Biochemist: The target is a lipocalin-like domain-containing protein from Hyphomonas: MGLNPNYAAVSGRQQVTGRWAITLPGEFNRREEEAGLCFWRPGLTIWLTAYGAEDGMTIEQRLARDRGNASPEATDMVESHEDGVGRLSYRLAETRADGVIVNGLYSYVHGEAGQVMVAAYFDSDTDLEAARKVSASITYTG

The starting binder is a nanobody: EVQLVESGGGVVQPGGSLRLSCVASRIDISGNPMAWYRQTPGNQRDWLATIPSRHAKAYADSVKGRFTVSRDNAKNTVYLQMNSLRPEDTALYYCRDLINEYWGQGTLVTVSS

Where do they meet?

Structural biologist: Every structure and effect described here comes from a computational prediction of the interface, not from measurement. Numbering is sequential along each chain, with no antibody scheme.

The site consists mostly of strands. The binder's CDR1 loop lies against target Arg96, CDR2 covers target Tyr51, Tyr106, Met117 and Tyr121, and CDR3 forms salt bridges with target Arg31 and Glu33. Framework residues Tyr37 and Trp47 meet target Glu33 through Ala35.

Biochemist: What happens with p.Pro33Val, p.Arg54Lys and p.Ala56Asn in the binder?

Structural biologist: Predicted binding is weaker than at the start. Val33 adds packing against target Trp47, and Asn56 hydrogen-bonds to target Tyr90 and Tyr108. However, Lys54 gives up arginine's salt bridges to target Glu73 and Glu94, and CDR1 loses hydrogen bonds to target Arg96. The starting design stays.

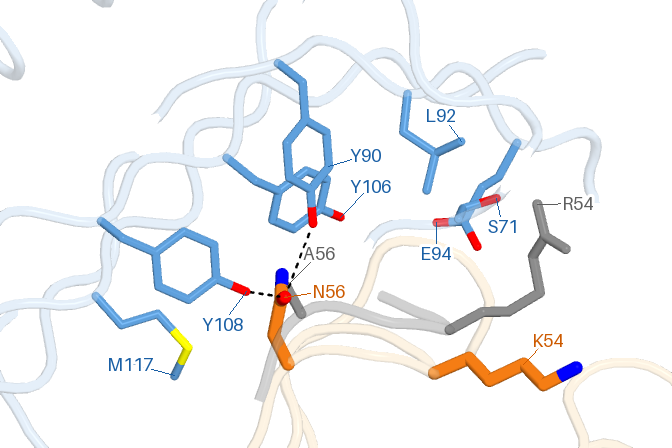
Binder p.Ala56Asn and p.Arg54Lys near target Tyr90, Glu94 and Tyr108, with old side chains gray, new ones orange and target residues blue. Each close-up shows one of several predicted models, with close polar atoms joined by dashes; the description keeps to bonds found in a majority of the models.

Biochemist: What about p.Asp28Arg, p.Asn32Ser and p.Ser53Thr?

Structural biologist: They are computed to be highly unfavorable. Originally, Asp28 and Asn32 hydrogen-bond to target Arg96, while Ser53 rests on target Tyr106. The variant cannot be placed reliably, so repulsion between the new arginine and target Arg96 is only a guess.

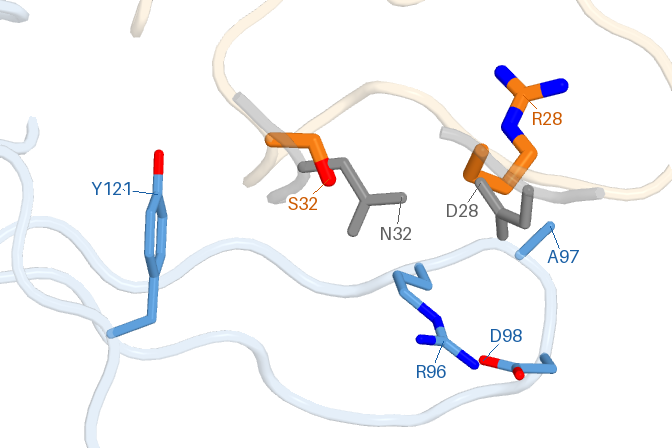
Binder p.Asp28Arg and p.Asn32Ser with target Arg96, Ala97, Asp98 and Tyr121.

Biochemist: And p.Pro33Val with p.Ala56Asn, leaving Arg54 alone?

Structural biologist: This is expected to be a much weaker binder than the start. Val33 again reaches target Trp47, and Asn56 bonds to the same tyrosines, but binder Ser30 and Asn32 again lose their hydrogen bonds to target Arg96. That disturbance therefore does not require the lysine mutation.

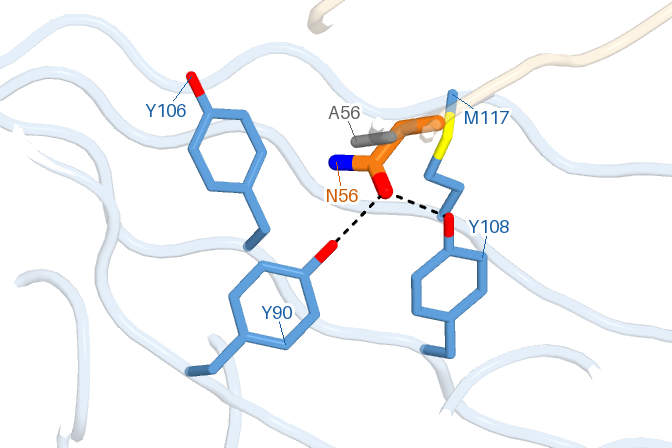
Binder p.Ala56Asn among target Tyr90, Tyr106, Tyr108 and Met117.

Biochemist: What does p.Arg96Lys do in the binder's CDR3?

Structural biologist: It is predicted to diminish binding. Lysine keeps the salt bridge to target Glu33 and avoids arginine's close approach to the like-charged target Arg31, so the local contacts do not explain the result. Farther away, binder Arg54 loses a backbone hydrogen bond to target Glu94.

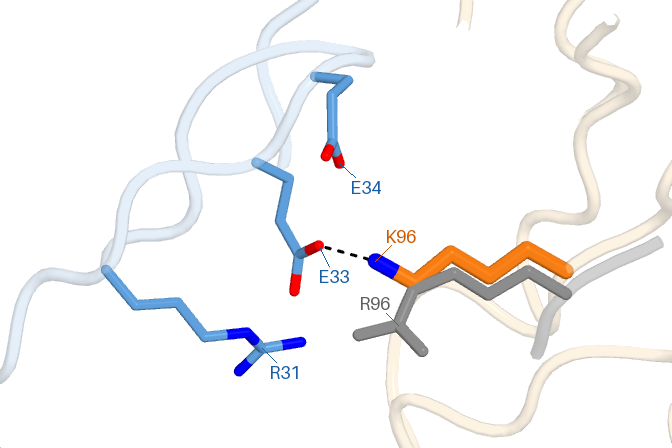
Binder p.Arg96Lys beside target Arg31, Glu33 and Glu34.

Biochemist: How about p.Pro33Ser alone?

Structural biologist: Predicted binding is far weaker, and no dependable pose emerges. Pro33 in CDR1 sits against target Tyr121, and a small polar serine is probably a poor partner for that aromatic ring.

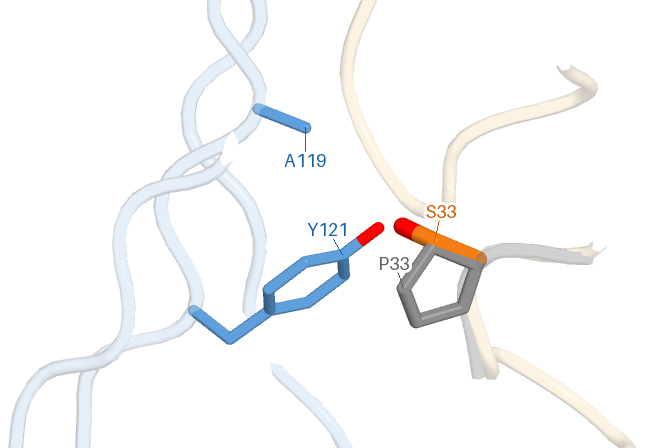
Binder p.Pro33Ser laid onto the earlier design's pose, near target Ala119 and Tyr121.

Biochemist: What comes of p.Ser30Leu, p.Lys57Val and p.Ala58Pro?

Structural biologist: Together they are predicted to boost binding, giving the best design so far. Leu30 keeps serine's contacts with target Arg96 and extends to target Glu94 and Val102. Val57 loses lysine's backbone hydrogen bond to target Tyr108, while Pro58 stays on target Thr49 and Tyr51 but leaves Met117. Broader nonpolar packing at position 30 may help, though no mutation is isolated. All three carry forward.

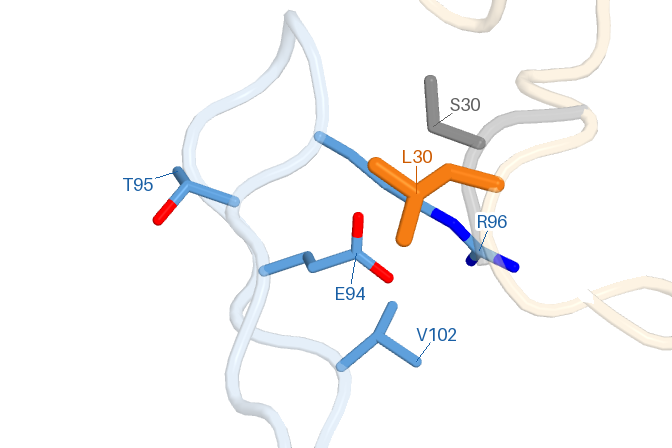
Binder p.Ser30Leu with target Glu94, Thr95, Arg96 and Val102.

Biochemist: From there, what about p.Arg54Pro, p.Pro58Ala and p.Glu101Gly?

Structural biologist: They are expected to reduce affinity sharply. Glycine removes Glu101's salt bridge to target Arg31 and its hydrogen bond to target Tyr7. Pro54 loses the hydrogen bond that arginine now makes to target Ser71, while Ala58 packs much like proline. The missing polar contacts are plausible causes.

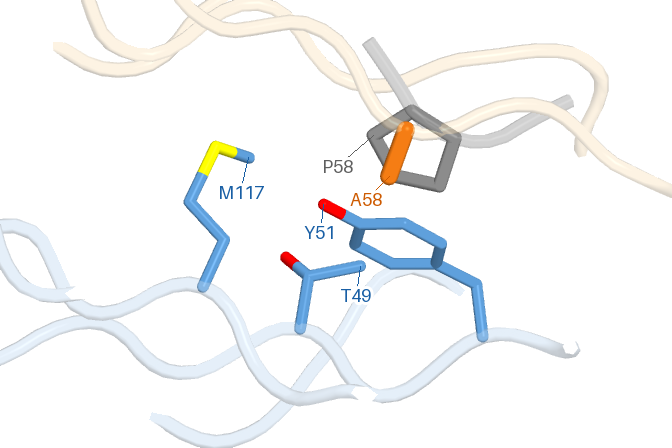
Binder p.Pro58Ala against target Thr49, Tyr51 and Met117.

Biochemist: And p.Gly31Ser with p.Ala56Val?

Structural biologist: The pair is computed to be strongly unfavorable. Gly31 only grazes the target, whereas serine hydrogen-bonds to target Glu94 and Tyr121. But neighboring binder Leu30 loses its backbone bond to target Arg96 and its packing against Val102, perhaps outweighing that gain. Ala56 brushes target Tyr51, and valine finds no lasting contact.

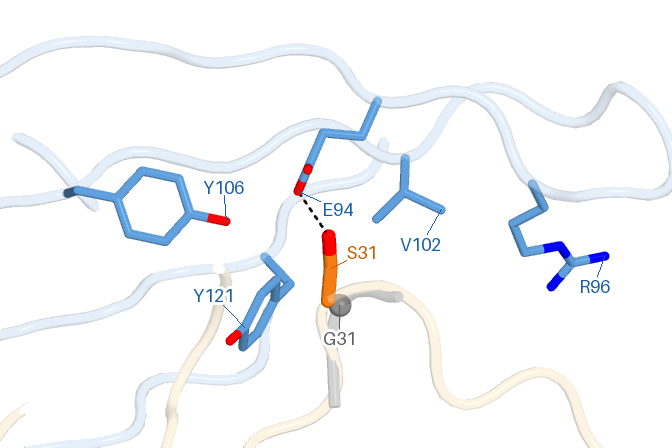
Binder p.Gly31Ser near target Glu94, Arg96, Val102 and Tyr121.

Biochemist: How do p.Leu30Gln, p.Pro52Lys and p.Leu98His fare?

Structural biologist: Predicted binding is much weaker, with no trustworthy placement of the binder. Beforehand, Leu30 touches target Val102, Pro52 target Met117, and Leu98 target Ala35 and Trp47. Polar or charged replacements presumably suit these nonpolar surfaces poorly, though their effects cannot be separated.

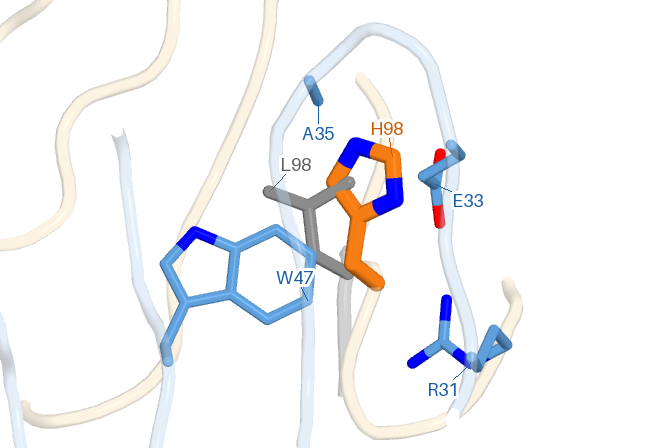
Binder p.Leu98His laid onto the earlier design's pose, with target Arg31, Glu33, Ala35 and Trp47.

Biochemist: What about p.Leu30Val and p.Pro33Val?

Structural biologist: This is expected to be a stronger binder and becomes the best design so far. Both valines keep their predecessors' partners: target Glu94, Arg96 and Val102 for position 30, and target Trp47 and Tyr121 for position 33. Elsewhere, binder Pro52 gains packing against target Tyr106, while binder Asn32 and Thr50 lose hydrogen bonds. The contacts offer no clear explanation.

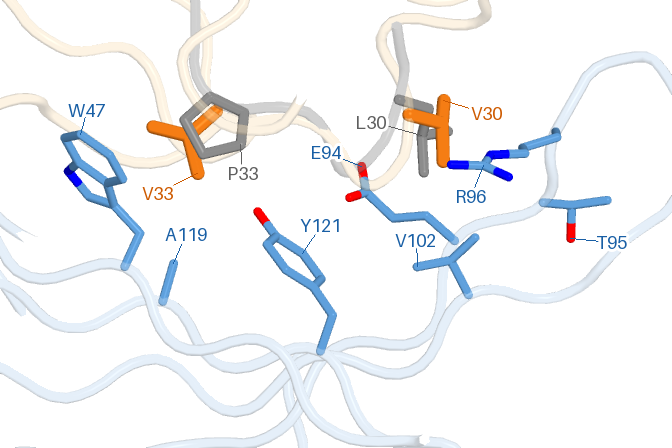
Binder p.Leu30Val and p.Pro33Val with target Trp47, Glu94, Arg96, Val102 and Tyr121.

Biochemist: With those valines in place, what do p.Pro58Leu and p.Ile99Val do?

Structural biologist: They are predicted to diminish binding greatly. Leu58 touches the same residues as proline. The shorter Val99 in CDR3 makes a backbone hydrogen bond to target Arg31 but loses isoleucine's packing against target Thr45 and Trp47. Binder Lys64 and Glu101 also approach like charges, target Arg65 and Glu33 respectively, which may add to the cost.

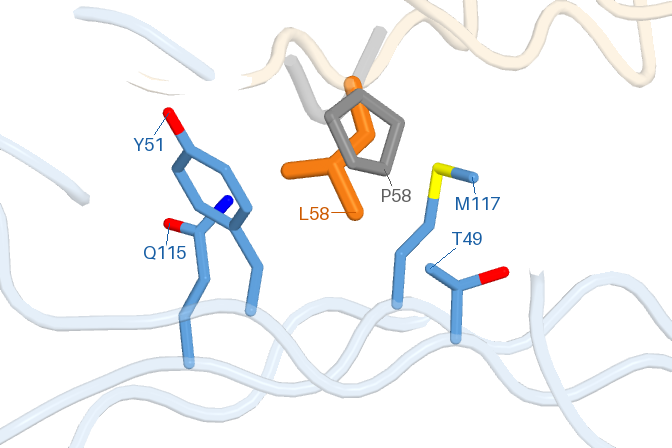
Binder p.Pro58Leu beside target Thr49, Tyr51, Gln115 and Met117.

Biochemist: And p.Leu98Ile with p.Ile99Met?

Structural biologist: These are expected to reduce affinity substantially. Position 98 trades target Ala35 for Glu33, and position 99 trades target Trp47 for Cys38 and Tyr121. Both remain hydrophobic, suggesting that side-chain shape matters on this patch.

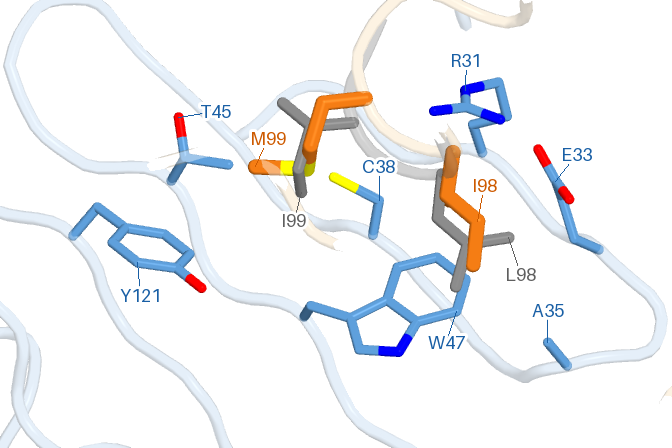
Binder p.Ile99Met and p.Leu98Ile among target Glu33, Ala35, Cys38, Thr45, Trp47 and Tyr121.

Biochemist: What follows from p.Gly31Phe, p.Thr50Leu and p.Pro52Met?

Structural biologist: Predicted binding is weaker. Phe31 settles against target Val102 and Tyr121, and Leu50 against target Ala35 and Thr49, where the old residues make only glancing contact. Met52 exchanges target Tyr106 for Trp47 and Ala119. The added bulk may disturb the fit elsewhere, since binder Leu98 leaves target Ala35 and binder Lys64 leaves target Glu54.

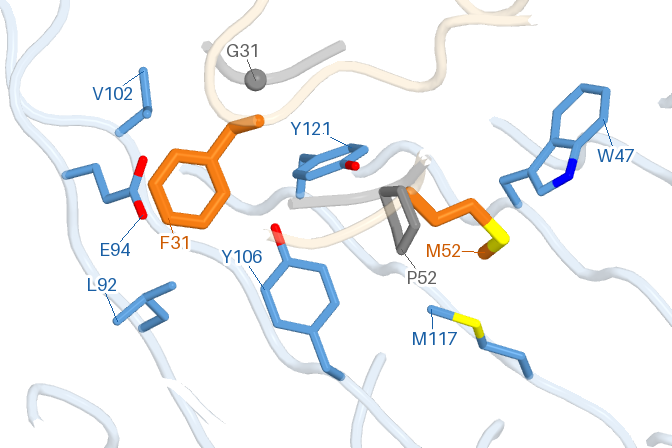
Binder p.Pro52Met and p.Gly31Phe with target Trp47, Val102, Tyr106, Met117 and Tyr121.

Biochemist: What about p.Gly31Leu by itself?

Structural biologist: It is computed to be very unfavorable. Unlike glycine, leucine packs widely, reaching target Leu92, Val102, Asn103, Tyr106 and Tyr121, so the contacts do not account for the drop. Because designs with serine and phenylalanine also fall behind, glycine may allow a backbone shape that this loop needs.

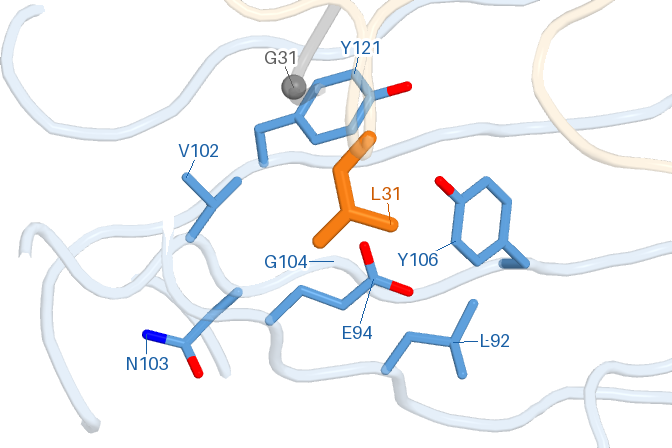
Binder p.Gly31Leu among target Leu92, Val102, Asn103, Tyr106 and Tyr121.

Biochemist: And p.Ala56Asn by itself?

Structural biologist: It is expected to enhance affinity and joins the best design so far. Alanine has no stable contact here. Asparagine, whose amide can donate and accept hydrogen bonds, bonds to target Tyr90 and the backbone of target Asp66. It also rests against target Asn69, and its own backbone bonds to target Tyr108. The earlier Asn56 designs lack the Asp66 and Asn69 contacts, so binder residues 30, 57 and 58 may influence how it fits.

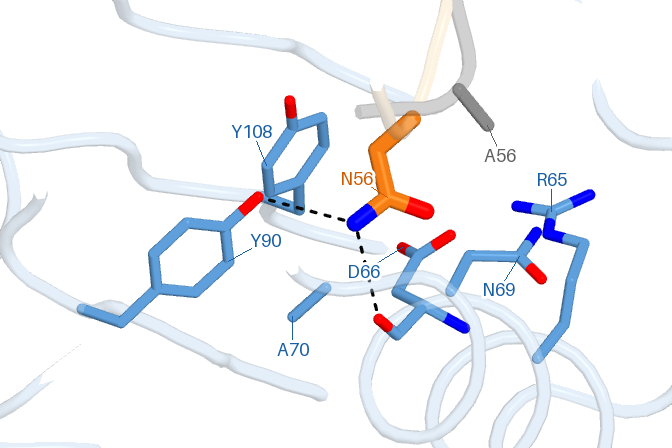
Binder p.Ala56Asn with target Asp66, Asn69, Tyr90 and Tyr108.

Biochemist: How does that design respond to p.Asp28Lys, p.Thr50Ala and p.Pro58Asp?

Structural biologist: It is expected to become a far weaker binder. Lys28 loses aspartate's hydrogen bond to the backbone of target Ala97, and Ala50 loses threonine's to target Thr49. Asp58 only skims target Thr49, Tyr51 and Met117, where proline packs. A carboxylate is probably ill suited to that largely nonpolar patch, but any of these mutations could contribute.

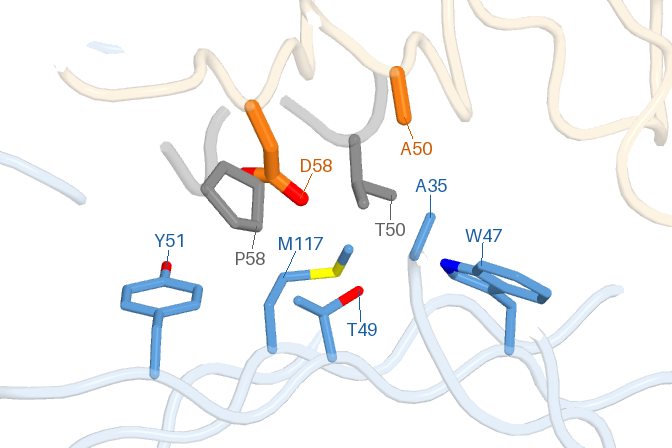
Binder p.Pro58Asp and p.Thr50Ala near target Thr49, Tyr51 and Met117.

Biochemist: What about p.Val30Ser and p.His55Arg?

Structural biologist: They are predicted to diminish binding severely. Ser30 still touches target Arg96 but loses valine's backbone bond to it, along with packing against target Glu94 and Val102. Arg55 keeps histidine's contacts with target Asn69 and Ala70 but not Ser71. Binder Tyr37 and Trp47 also lose contacts, suggesting a looser fit overall.

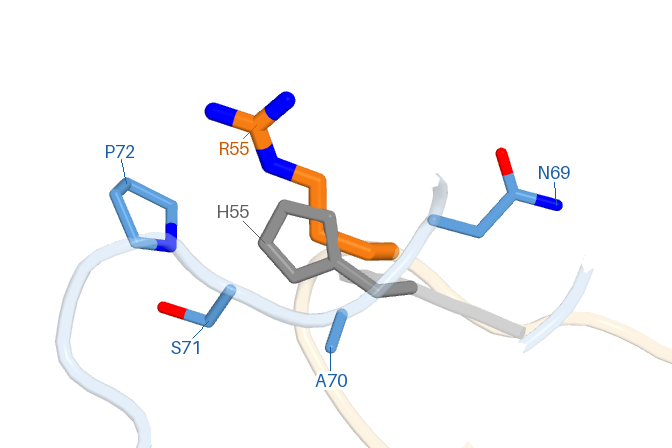
Binder p.His55Arg beside target Asn69, Ala70, Ser71 and Pro72.

Biochemist: Which design is best overall?

Structural biologist: The one carrying p.Ser30Val, p.Pro33Val, p.Ala56Asn, p.Lys57Val and p.Ala58Pro. Its predicted binding is far stronger than at the start, and its interface is modelled with confidence.

Its sequence is: EVQLVESGGGVVQPGGSLRLSCVASRIDIVGNVMAWYRQTPGNQRDWLATIPSRHNVPYADSVKGRFTVSRDNAKNTVYLQMNSLRPEDTALYYCRDLINEYWGQGTLVTVSS

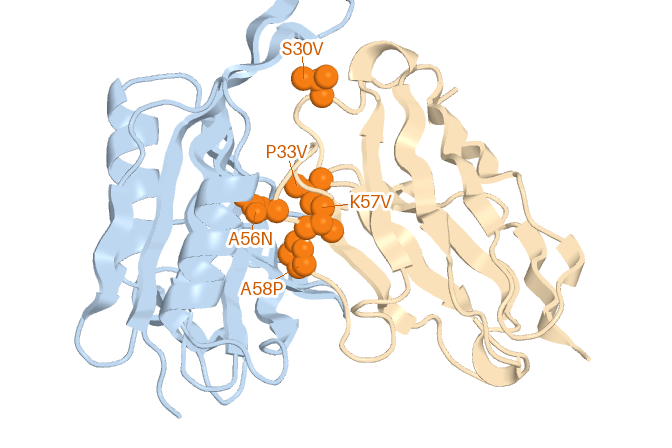
The whole final complex, with the target pale blue, the binder pale orange and side chains that differ from the start as orange spheres.

Biochemist: So what does this target want from a binder?

Structural biologist: In CDR1, the predictions favor Asp28 beside target Arg96, glycine at 31, and compact nonpolar side chains at 30 and 33, facing target Val102 and Tyr121 respectively.

In CDR2, they favor prolines at 52 and 58 against target Met117 and the nearby tyrosines, with Thr50 bonding to target Thr49 and His55 lying along target Asn69 through Ser71. Asn56 supplies an amide for target Asp66 and Tyr90. It is the only gain isolated to one mutation, and that gain appears with the other retained mutations present.

In CDR3, they favor Leu98 and Ile99 on target Trp47, flanked by binder Arg96 and Glu101 pairing with target Glu33 and Arg31. Framework Tyr37 and Trp47 also line the interface, though neither is varied.

The predictions argue against replacing binder Gly31, putting serine at 33 or swapping binder Arg96 for lysine. Less directly, combined mutations warn against polar side chains at 30, 52, 58 and 98, and against losing the acids at 28 and 101. Extra bulk can add contacts here and still weaken predicted binding.